# Designing an antibody Fv against an MmgE/PrpD family protein

The target is an MmgE/PrpD family protein from Mastigocoleus sp. MO_188.B34, and the sequence used may be a single domain of it.

Target sequence: MNNEFTEWSQSLAEQAQKEVQQEIAMHKLNGQPIFYEEDNMLIMENPDGKRFEYRLEDGKVQIIRELDK

Starting Fv: VH: EVQLVESGGGLVQPGKSLKLSCEASGFPFGIFGMHWVRQAPGRGLESVAYINHNGSTTKYADAVKGRFTVSRDNAKNLLFLQMNILKSEDTAMYYCARITNQGGYWGQGTMVTVSS VL: DIQMTQSPSSLPASLGDRVTINCQASQDISDRLNWYQQKPGKAPKLLIYYADRLDDGVPSRFSGSGSGRDSSFTISSLESEDIGSYYCQQVFSSLSTFGPGTKLEIK

Predicted starting complex, target first:
């Protein structure tokens, strides 16, 4: 799971917004997590819909807690 | 890399309206919440508004509720602040920011002066 | 809204001093706290996030600590380039809020 957020963010930052939405959909179809921010939290969402707050340490995802709901 | 460029500031009379814009680049704008923060001359930082990544949630400081509206256009990487019924106490530098639990990235600001 | 206070509001100090700035929240914010330095005419610069983590490139003389309602920021040995205003920011709630700031001056 090294560099997942950094690669995800960099890949999306180089794309038009339409392509960003396509990349998100492709990750979900491939059973891969997606990453976004909500309420100042960095969130990783798994394909089963479970969400986690995480932080980056040396470019690597470190799970802090599972979010309710 | 991350770049936030505010525009639309200026001199405006009390009671009038002004719309600020912020153009974002260098990051995937549509997956981040965005913030407006202001600073009156010689004063501290004050949060004004928050909007989540898709615009479904907005939050406002009490001082601006009912007068200011934050919005975004993710297709164009734009963040907006509609400011209505401006008061002299709204005079400030207005910053566009991407703020998270891991810190914030800020634009250079655009100055709004509300004066007769 | 979560209200933030800071003390002191003004801090005259000498080069080489250890200086400490305190920040208090109106409720428990865990470690969801950033510290910023602001020079006149400039946007704030991030120093510390998650209460105690240094941003990349920030000198090791800066440190932060605390959680819950009380946090502090320390410069272990003040340098002339550290002059400016310092703000804590809670990021526990989506509308984040700032402390009123501390103006650090060389006396």

The site consists of strand residues in the stretch from Phe35 to Leu42, including a loop at Asp39 and Asn40, together with Glu53 to Glu57 and Ile64. It is largely acidic, with some hydrophobic side chains and a basic Arg55.

The prefixes H: and L: mark the binder's heavy and light chains, numbered sequentially along each chain and not by an antibody scheme. Unprefixed residues belong to the target. Nothing here is measured: all structures and binding effects are computational predictions.

## H:Thr100Ile and L:Ser96Asp

Consider H:Thr100Ile with L:Ser96Asp, which together are predicted to worsen binding. In the starting design, H:Thr100 in CDR-H3 rests against Glu37 and Leu42, while L:Ser96 in CDR-L3 has no stable contact. The variant cannot be placed reliably on the target. Added negative charge may be unwelcome at an acidic site, but the mutations cannot be judged separately.

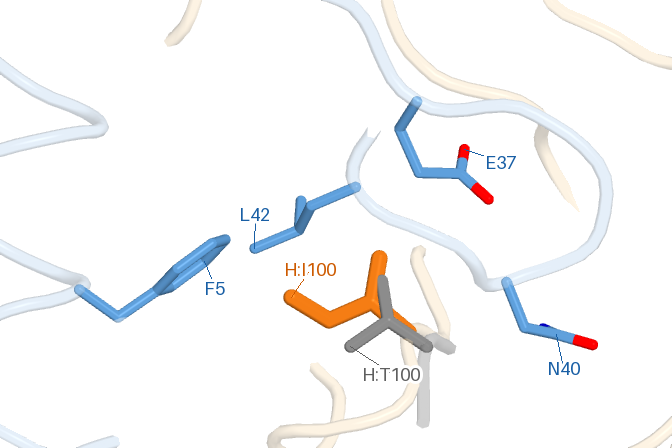
H:Thr100Ile is shown with Glu37, Asn40 and Leu42, with the old side chain gray, the new one orange and target residues blue. The close-ups each come from a single predicted structure, whose polar contacts are dashed; the text counts only contacts that most of the models share.

## H:Asn101Phe and L:Phe92Lys

Versus the running best, the variant with H:Asn101Phe and L:Phe92Lys is predicted to bind better. H:Asn101 in CDR-H3 hydrogen bonds to Glu53 and the Asn40 backbone. Phenylalanine gives up the side-chain bonds, keeps the backbone-to-backbone bond with Asn40, and packs against Asn40, Met41 and Glu53. In CDR-L3, L:Lys92 grazes Asp39, where L:Phe92 had no lasting contact.

Broader packing and a complementary charge could both contribute. This variant becomes the running best.

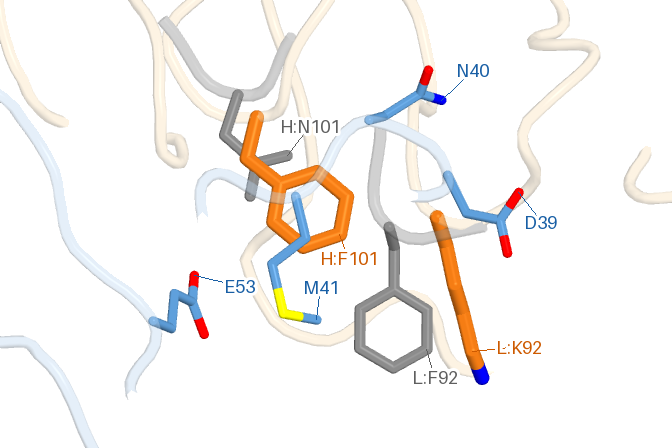
H:Asn101Phe and L:Phe92Lys are shown with Asp39, Asn40, Met41 and Glu53.

## H:Phe101Leu, L:Arg32Lys and L:Ser94Arg

Computationally, the binder carrying H:Phe101Leu, L:Arg32Lys and L:Ser94Arg binds very unfavorably compared with the running best. The mutations replace the ring on Met41, the CDR-L1 arginine paired with Glu53, and a small CDR-L3 residue beside Asp39 and Asn40. No dependable pose emerges, so reduced packing or crowding at the loop remain only possibilities.

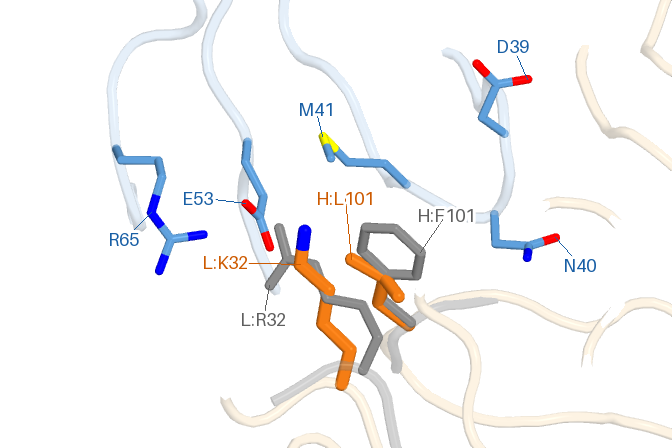
H:Phe101Leu and L:Arg32Lys are shown with Asn40, Met41, Glu53 and Arg65.

## H:Phe27Trp and L:Arg53Met

If this binder is mutated by H:Phe27Trp and L:Arg53Met, it is expected to bind about as strongly. In CDR-H1, only a faint contact with Ala13 disappears. L:Arg53 in CDR-L2 forms a salt bridge with Glu57 but also lies against the like-charged Arg55. Methionine keeps the packing on Arg55 and removes both attraction and repulsion, which may roughly cancel. Neither mutation is kept.

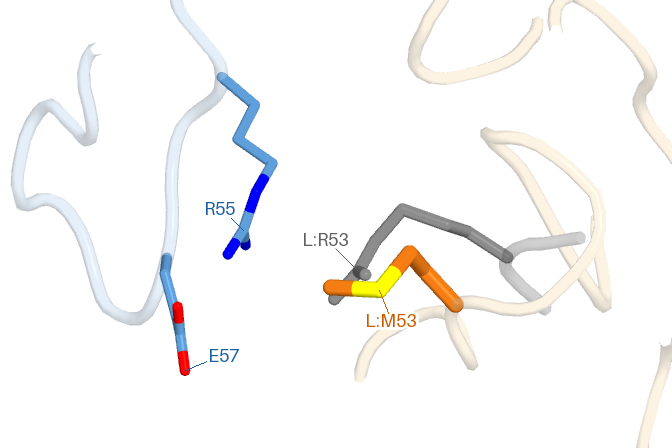
L:Arg53Met is shown with Arg55 and Glu57.

## H:Ile31Lys, H:His53Arg and H:Asn54Asp

Together, H:Ile31Lys, H:His53Arg and H:Asn54Asp render the binder more potent in prediction. Lysine at H:31 in CDR-H1 preserves isoleucine's packing on Tyr36 and backbone bond with Glu37. In CDR-H2, H:His53 only brushes Glu37, whereas arginine lies against Tyr36, hydrogen bonds to the Glu37 backbone and forms a salt bridge with Glu38. H:54 makes no steady contact either way.

The arginine's reach and charge offer the likeliest explanation, although it is not tested alone. All three mutations enter the running best.

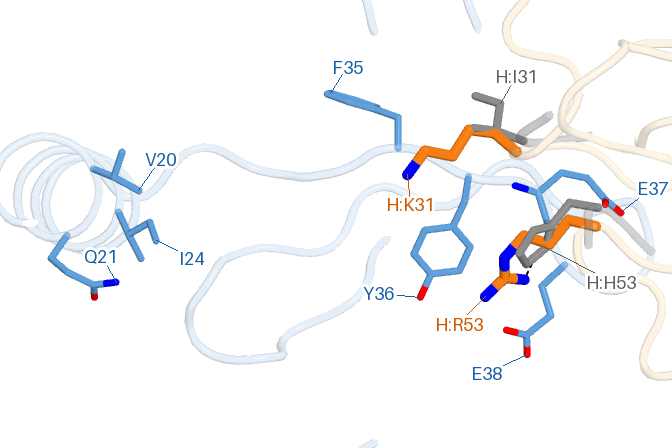
H:Ile31Lys and H:His53Arg are shown with Phe35, Tyr36, Glu37 and Glu38.

## H:Phe101Trp, L:Arg53Phe and L:Ser94Asn

For the complex, the combination of H:Phe101Trp, L:Arg53Phe and L:Ser94Asn is predicted to reduce affinity. Tryptophan retains phenylalanine's contacts. L:Phe53 stays on Arg55 without the Glu57 salt bridge, and L:Asn94 exchanges a backbone-mediated bond to Asn40 for a hydrogen bond to Asp39. Since the earlier methionine variant tolerates losing that salt bridge, these contacts offer no clear cause.

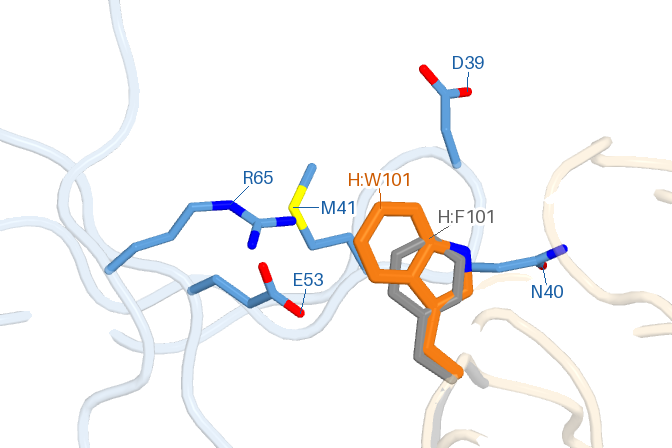
H:Phe101Trp is shown with Asn40, Met41 and Glu53, with the old binder laid onto the new pose.

## H:Thr100Ile, H:Phe101Gln and L:Val91Leu

Consider H:Thr100Ile, H:Phe101Gln and L:Val91Leu, a set that tends to worsen computed binding. Isoleucine extends the packing at H:100 from Leu42 to Glu37 and Asn40, but glutamine keeps only the backbone bond at H:101. In CDR-L3, leucine touches Asn40 without the hydrogen bond made by the L:Val91 backbone.

The binder shifts, gaining a salt bridge to Arg65 and losing the one to Glu57. The new contacts apparently fail to compensate for those given up around Asn40.

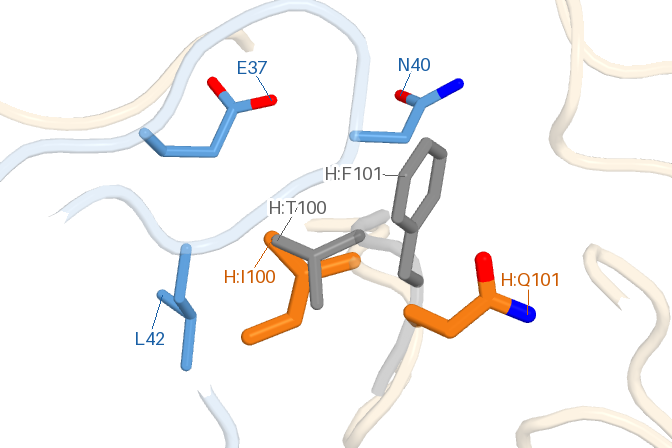
H:Thr100Ile and H:Phe101Gln are shown with Glu37, Asn40 and Leu42, with the old binder laid onto the new pose.

## H:Phe32Arg and L:Arg53Glu

Versus the running best, the variant with H:Phe32Arg and L:Arg53Glu is predicted to bind far worse. H:Phe32 in CDR-H1 covers Glu37 and Leu42, and L:Arg53 pairs with Glu57. The variant has no trustworthy pose. Arginine may be a poor substitute for a ring against leucine, and glutamate could repel Glu57.

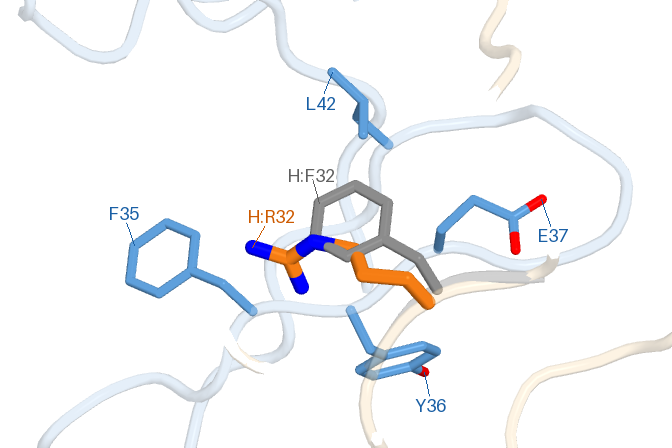
H:Phe32Arg is shown with Tyr36, Glu37 and Leu42, with the variant laid onto the earlier design's pose.

## H:Arg53Val, H:Phe101Tyr and L:Arg53Glu

Computationally, the binder carrying H:Arg53Val, H:Phe101Tyr and L:Arg53Glu compares very unfavorably with the running best. Valine loses the arginine's interactions with Tyr36 and Glu38 and scarcely reaches Glu37. Tyrosine reproduces the contacts of H:Phe101, while L:Glu53 forms a salt bridge with Arg55 in place of the one with Glu57. The loss at H:53 is a plausible cause, and the new ion pair does not rescue the variant.

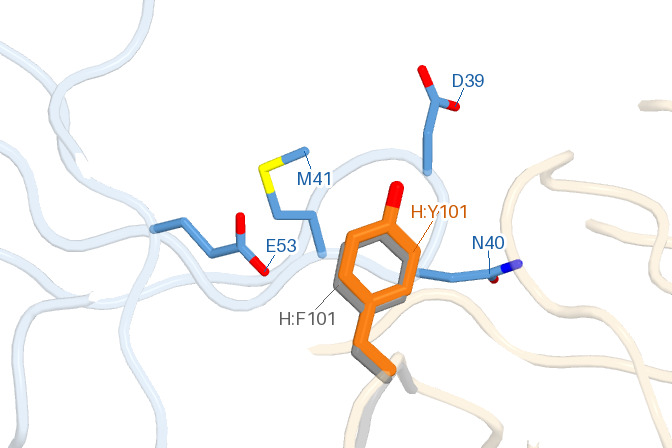
H:Phe101Tyr is shown with Asn40, Met41 and Glu53, with the old binder laid onto the new pose.

## H:Phe32Ser, H:Tyr50Arg and H:Phe101Leu

If this binder is mutated by H:Phe32Ser, H:Tyr50Arg and H:Phe101Leu, it is expected to bind much less strongly. Serine leaves Leu42 and only skims Glu37, while leucine keeps Asn40 and Met41 but misses Glu53. In CDR-H2, arginine turns tyrosine's marginal contacts into a salt bridge with Glu37 and a hydrogen bond to Asn40.

The pose moves, picking up Trp8, Gln17 and Glu23 but losing the L:Arg32 salt bridge to Glu53. This suggests that the phenylalanines help seat the binder.

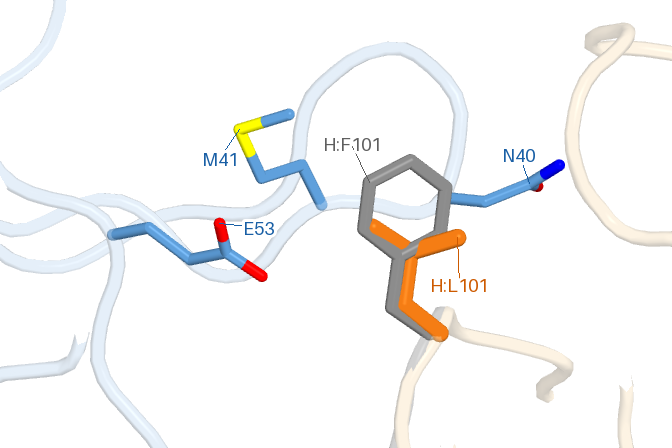
H:Phe101Leu is shown with Asn40, Met41 and Glu53, with the old binder laid onto the new pose.

## H:Lys31Ile, H:Arg53His and H:Thr57Ser

H:Lys31Ile, H:Arg53His and H:Thr57Ser render the binder less potent in prediction. The first two restore starting residues. Contacts at H:31 are unchanged, and H:57 in CDR-H2 stays clear of the target. Histidine, however, loses Tyr36, the Glu37 backbone bond and the Glu38 salt bridge. This supports a role for H:Arg53, though the charge of H:Lys31 may also matter.

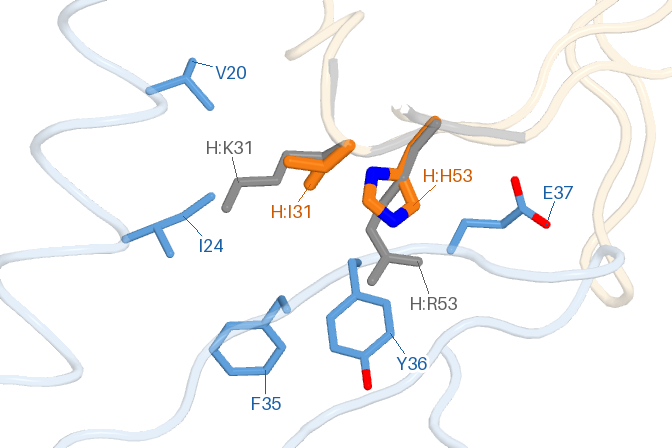
H:Lys31Ile and H:Arg53His are shown with Phe35, Tyr36 and Glu37, with the old binder laid onto the new pose.

## H:Phe101Asn, H:Gln102Asp and L:Arg53Lys

For the complex, the combination of H:Phe101Asn, H:Gln102Asp and L:Arg53Lys is predicted to reduce affinity sharply. Asparagine regains its hydrogen bond to Glu53 but gives up the ring's packing. H:Gln102 in CDR-H3 lies on Arg55 and Leu56 and bonds to the Leu56 backbone. Aspartate, shorter and unable to donate a side-chain hydrogen bond, touches Leu42 and Arg55 instead. L:Lys53 remains near Arg55 without pairing with Glu57. The weakened CDR-H3 contacts probably account for much of the drop.

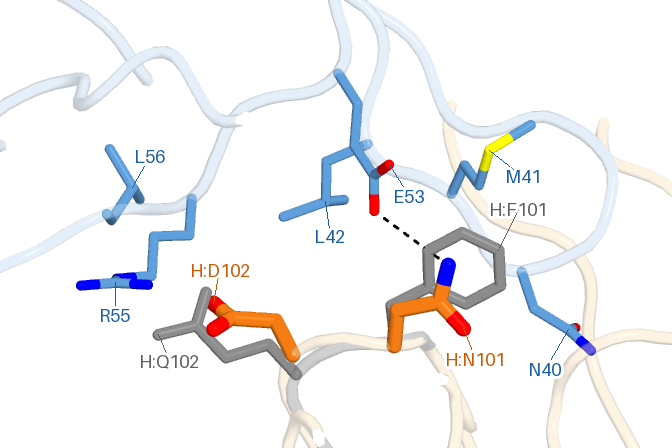
H:Phe101Asn and H:Gln102Asp are shown with Met41, Glu53, Arg55 and Leu56, with the old binder laid onto the new pose.

## H:Phe29Tyr, L:Arg32Lys and L:Ser93Lys

Consider H:Phe29Tyr, L:Arg32Lys and L:Ser93Lys, which together are predicted to improve binding. H:29 in CDR-H1 has no steady contact before or after. L:Lys32 keeps the Glu53 salt bridge without arginine's close approach to Arg65, and L:Lys93 in CDR-L3 keeps serine's backbone bond to Asn40.

Less repulsion and more positive charge near an acidic site may explain the gain. L:Arg32Lys also appears in an earlier, much weaker variant, so its companions matter. All three mutations join the running best.

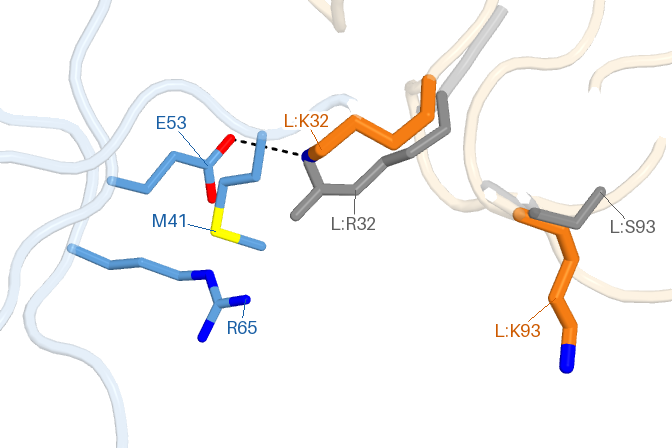
L:Arg32Lys and L:Ser93Lys are shown with Met41, Glu53 and Arg65.

## H:Pro28Ile, H:Thr57Ser and L:Arg53Lys

Versus the running best, the variant with H:Pro28Ile, H:Thr57Ser and L:Arg53Lys is predicted to bind about equally well. Neither H:28 in CDR-H1 nor H:57 engages the target steadily. Lysine loses the packing on Arg55 and the Glu57 salt bridge, again suggesting that this bridge is dispensable. The running best is unchanged.

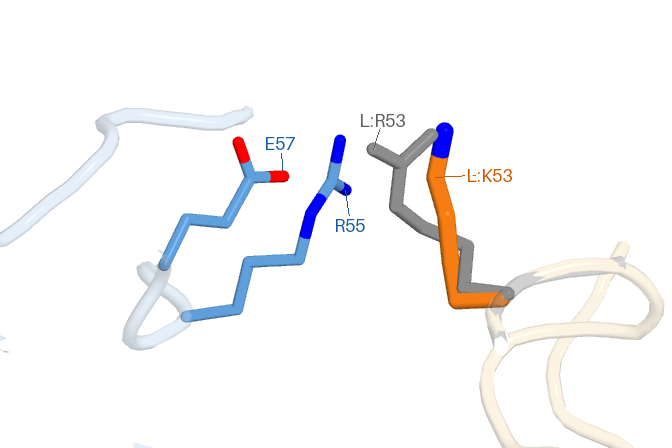
L:Arg53Lys is shown with Arg55 and Glu57, with the old binder laid onto the new pose.

## H:Arg53Leu and L:Tyr50Val

Computationally, the binder carrying H:Arg53Leu and L:Tyr50Val binds unfavorably compared with the running best. Leucine still packs on Tyr36 but cannot bond to Glu37 or Glu38. In CDR-L2, valine stays against Arg55 but lacks tyrosine's hydrogen bond to Glu53. Packing alone seems insufficient at one or both positions.

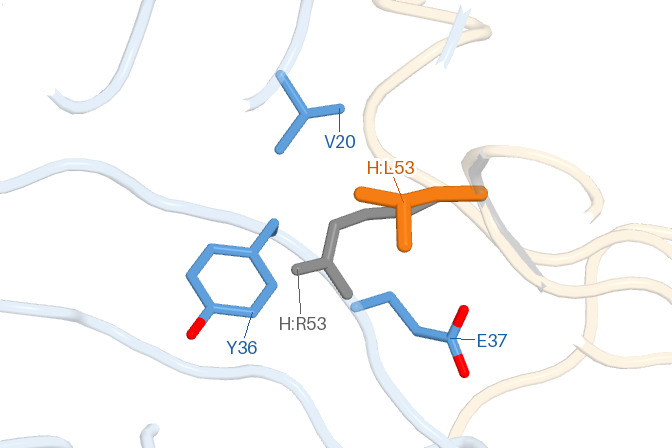
H:Arg53Leu is shown with Tyr36 and Glu37, with the old binder laid onto the new pose.

## What this target wants from a binder

The overall best design carries H:Phe29Tyr, H:Ile31Lys, H:His53Arg, H:Asn54Asp, H:Asn101Phe, L:Arg32Lys, L:Phe92Lys and L:Ser93Lys. It is predicted to bind far better than the starting Fv, with moderate confidence in the modelled interface.

Final Fv: VH: EVQLVESGGGLVQPGKSLKLSCEASGFPYGKFGMHWVRQAPGRGLESVAYINRDGSTTKYADAVKGRFTVSRDNAKNLLFLQMNILKSEDTAMYYCARITFQGGYWGQGTMVTVSS VL: DIQMTQSPSSLPASLGDRVTINCQASQDISDKLNWYQQKPGKAPKLLIYYADRLDDGVPSRFSGSGSGRDSSFTISSLESEDIGSYYCQQVKKSLSTFGPGTKLEIK

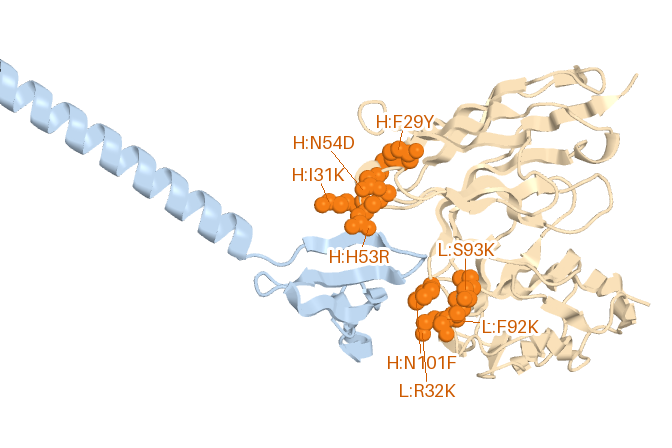
The whole final complex is shown with the target pale blue, the binder pale orange and side chains that differ from the start as orange spheres.

The predictions favor a binder that holds Glu37 and Asn40 through hydrogen bonds, using the backbones of H:31, H:33, H:101, L:91 and L:93, along with H:His35. Around this core, they favor phenylalanine at H:32 over Glu37 and Leu42, and at H:101 over Asn40, Met41 and Glu53. They also favor arginine at H:53 for Tyr36, Glu37 and Glu38, and lysine at L:32 for Glu53. Hydrogen-bond donors at H:102 and L:50, glutamine and tyrosine here, serve the Leu56 backbone and Glu53.

L:53 appears more forgiving, although both variants with glutamate there fare very poorly. Because mutations come in groups, all these preferences are inferences. The predictions argue against replacing either phenylalanine, shortening H:Arg53, or adding charged contacts at the expense of established packing.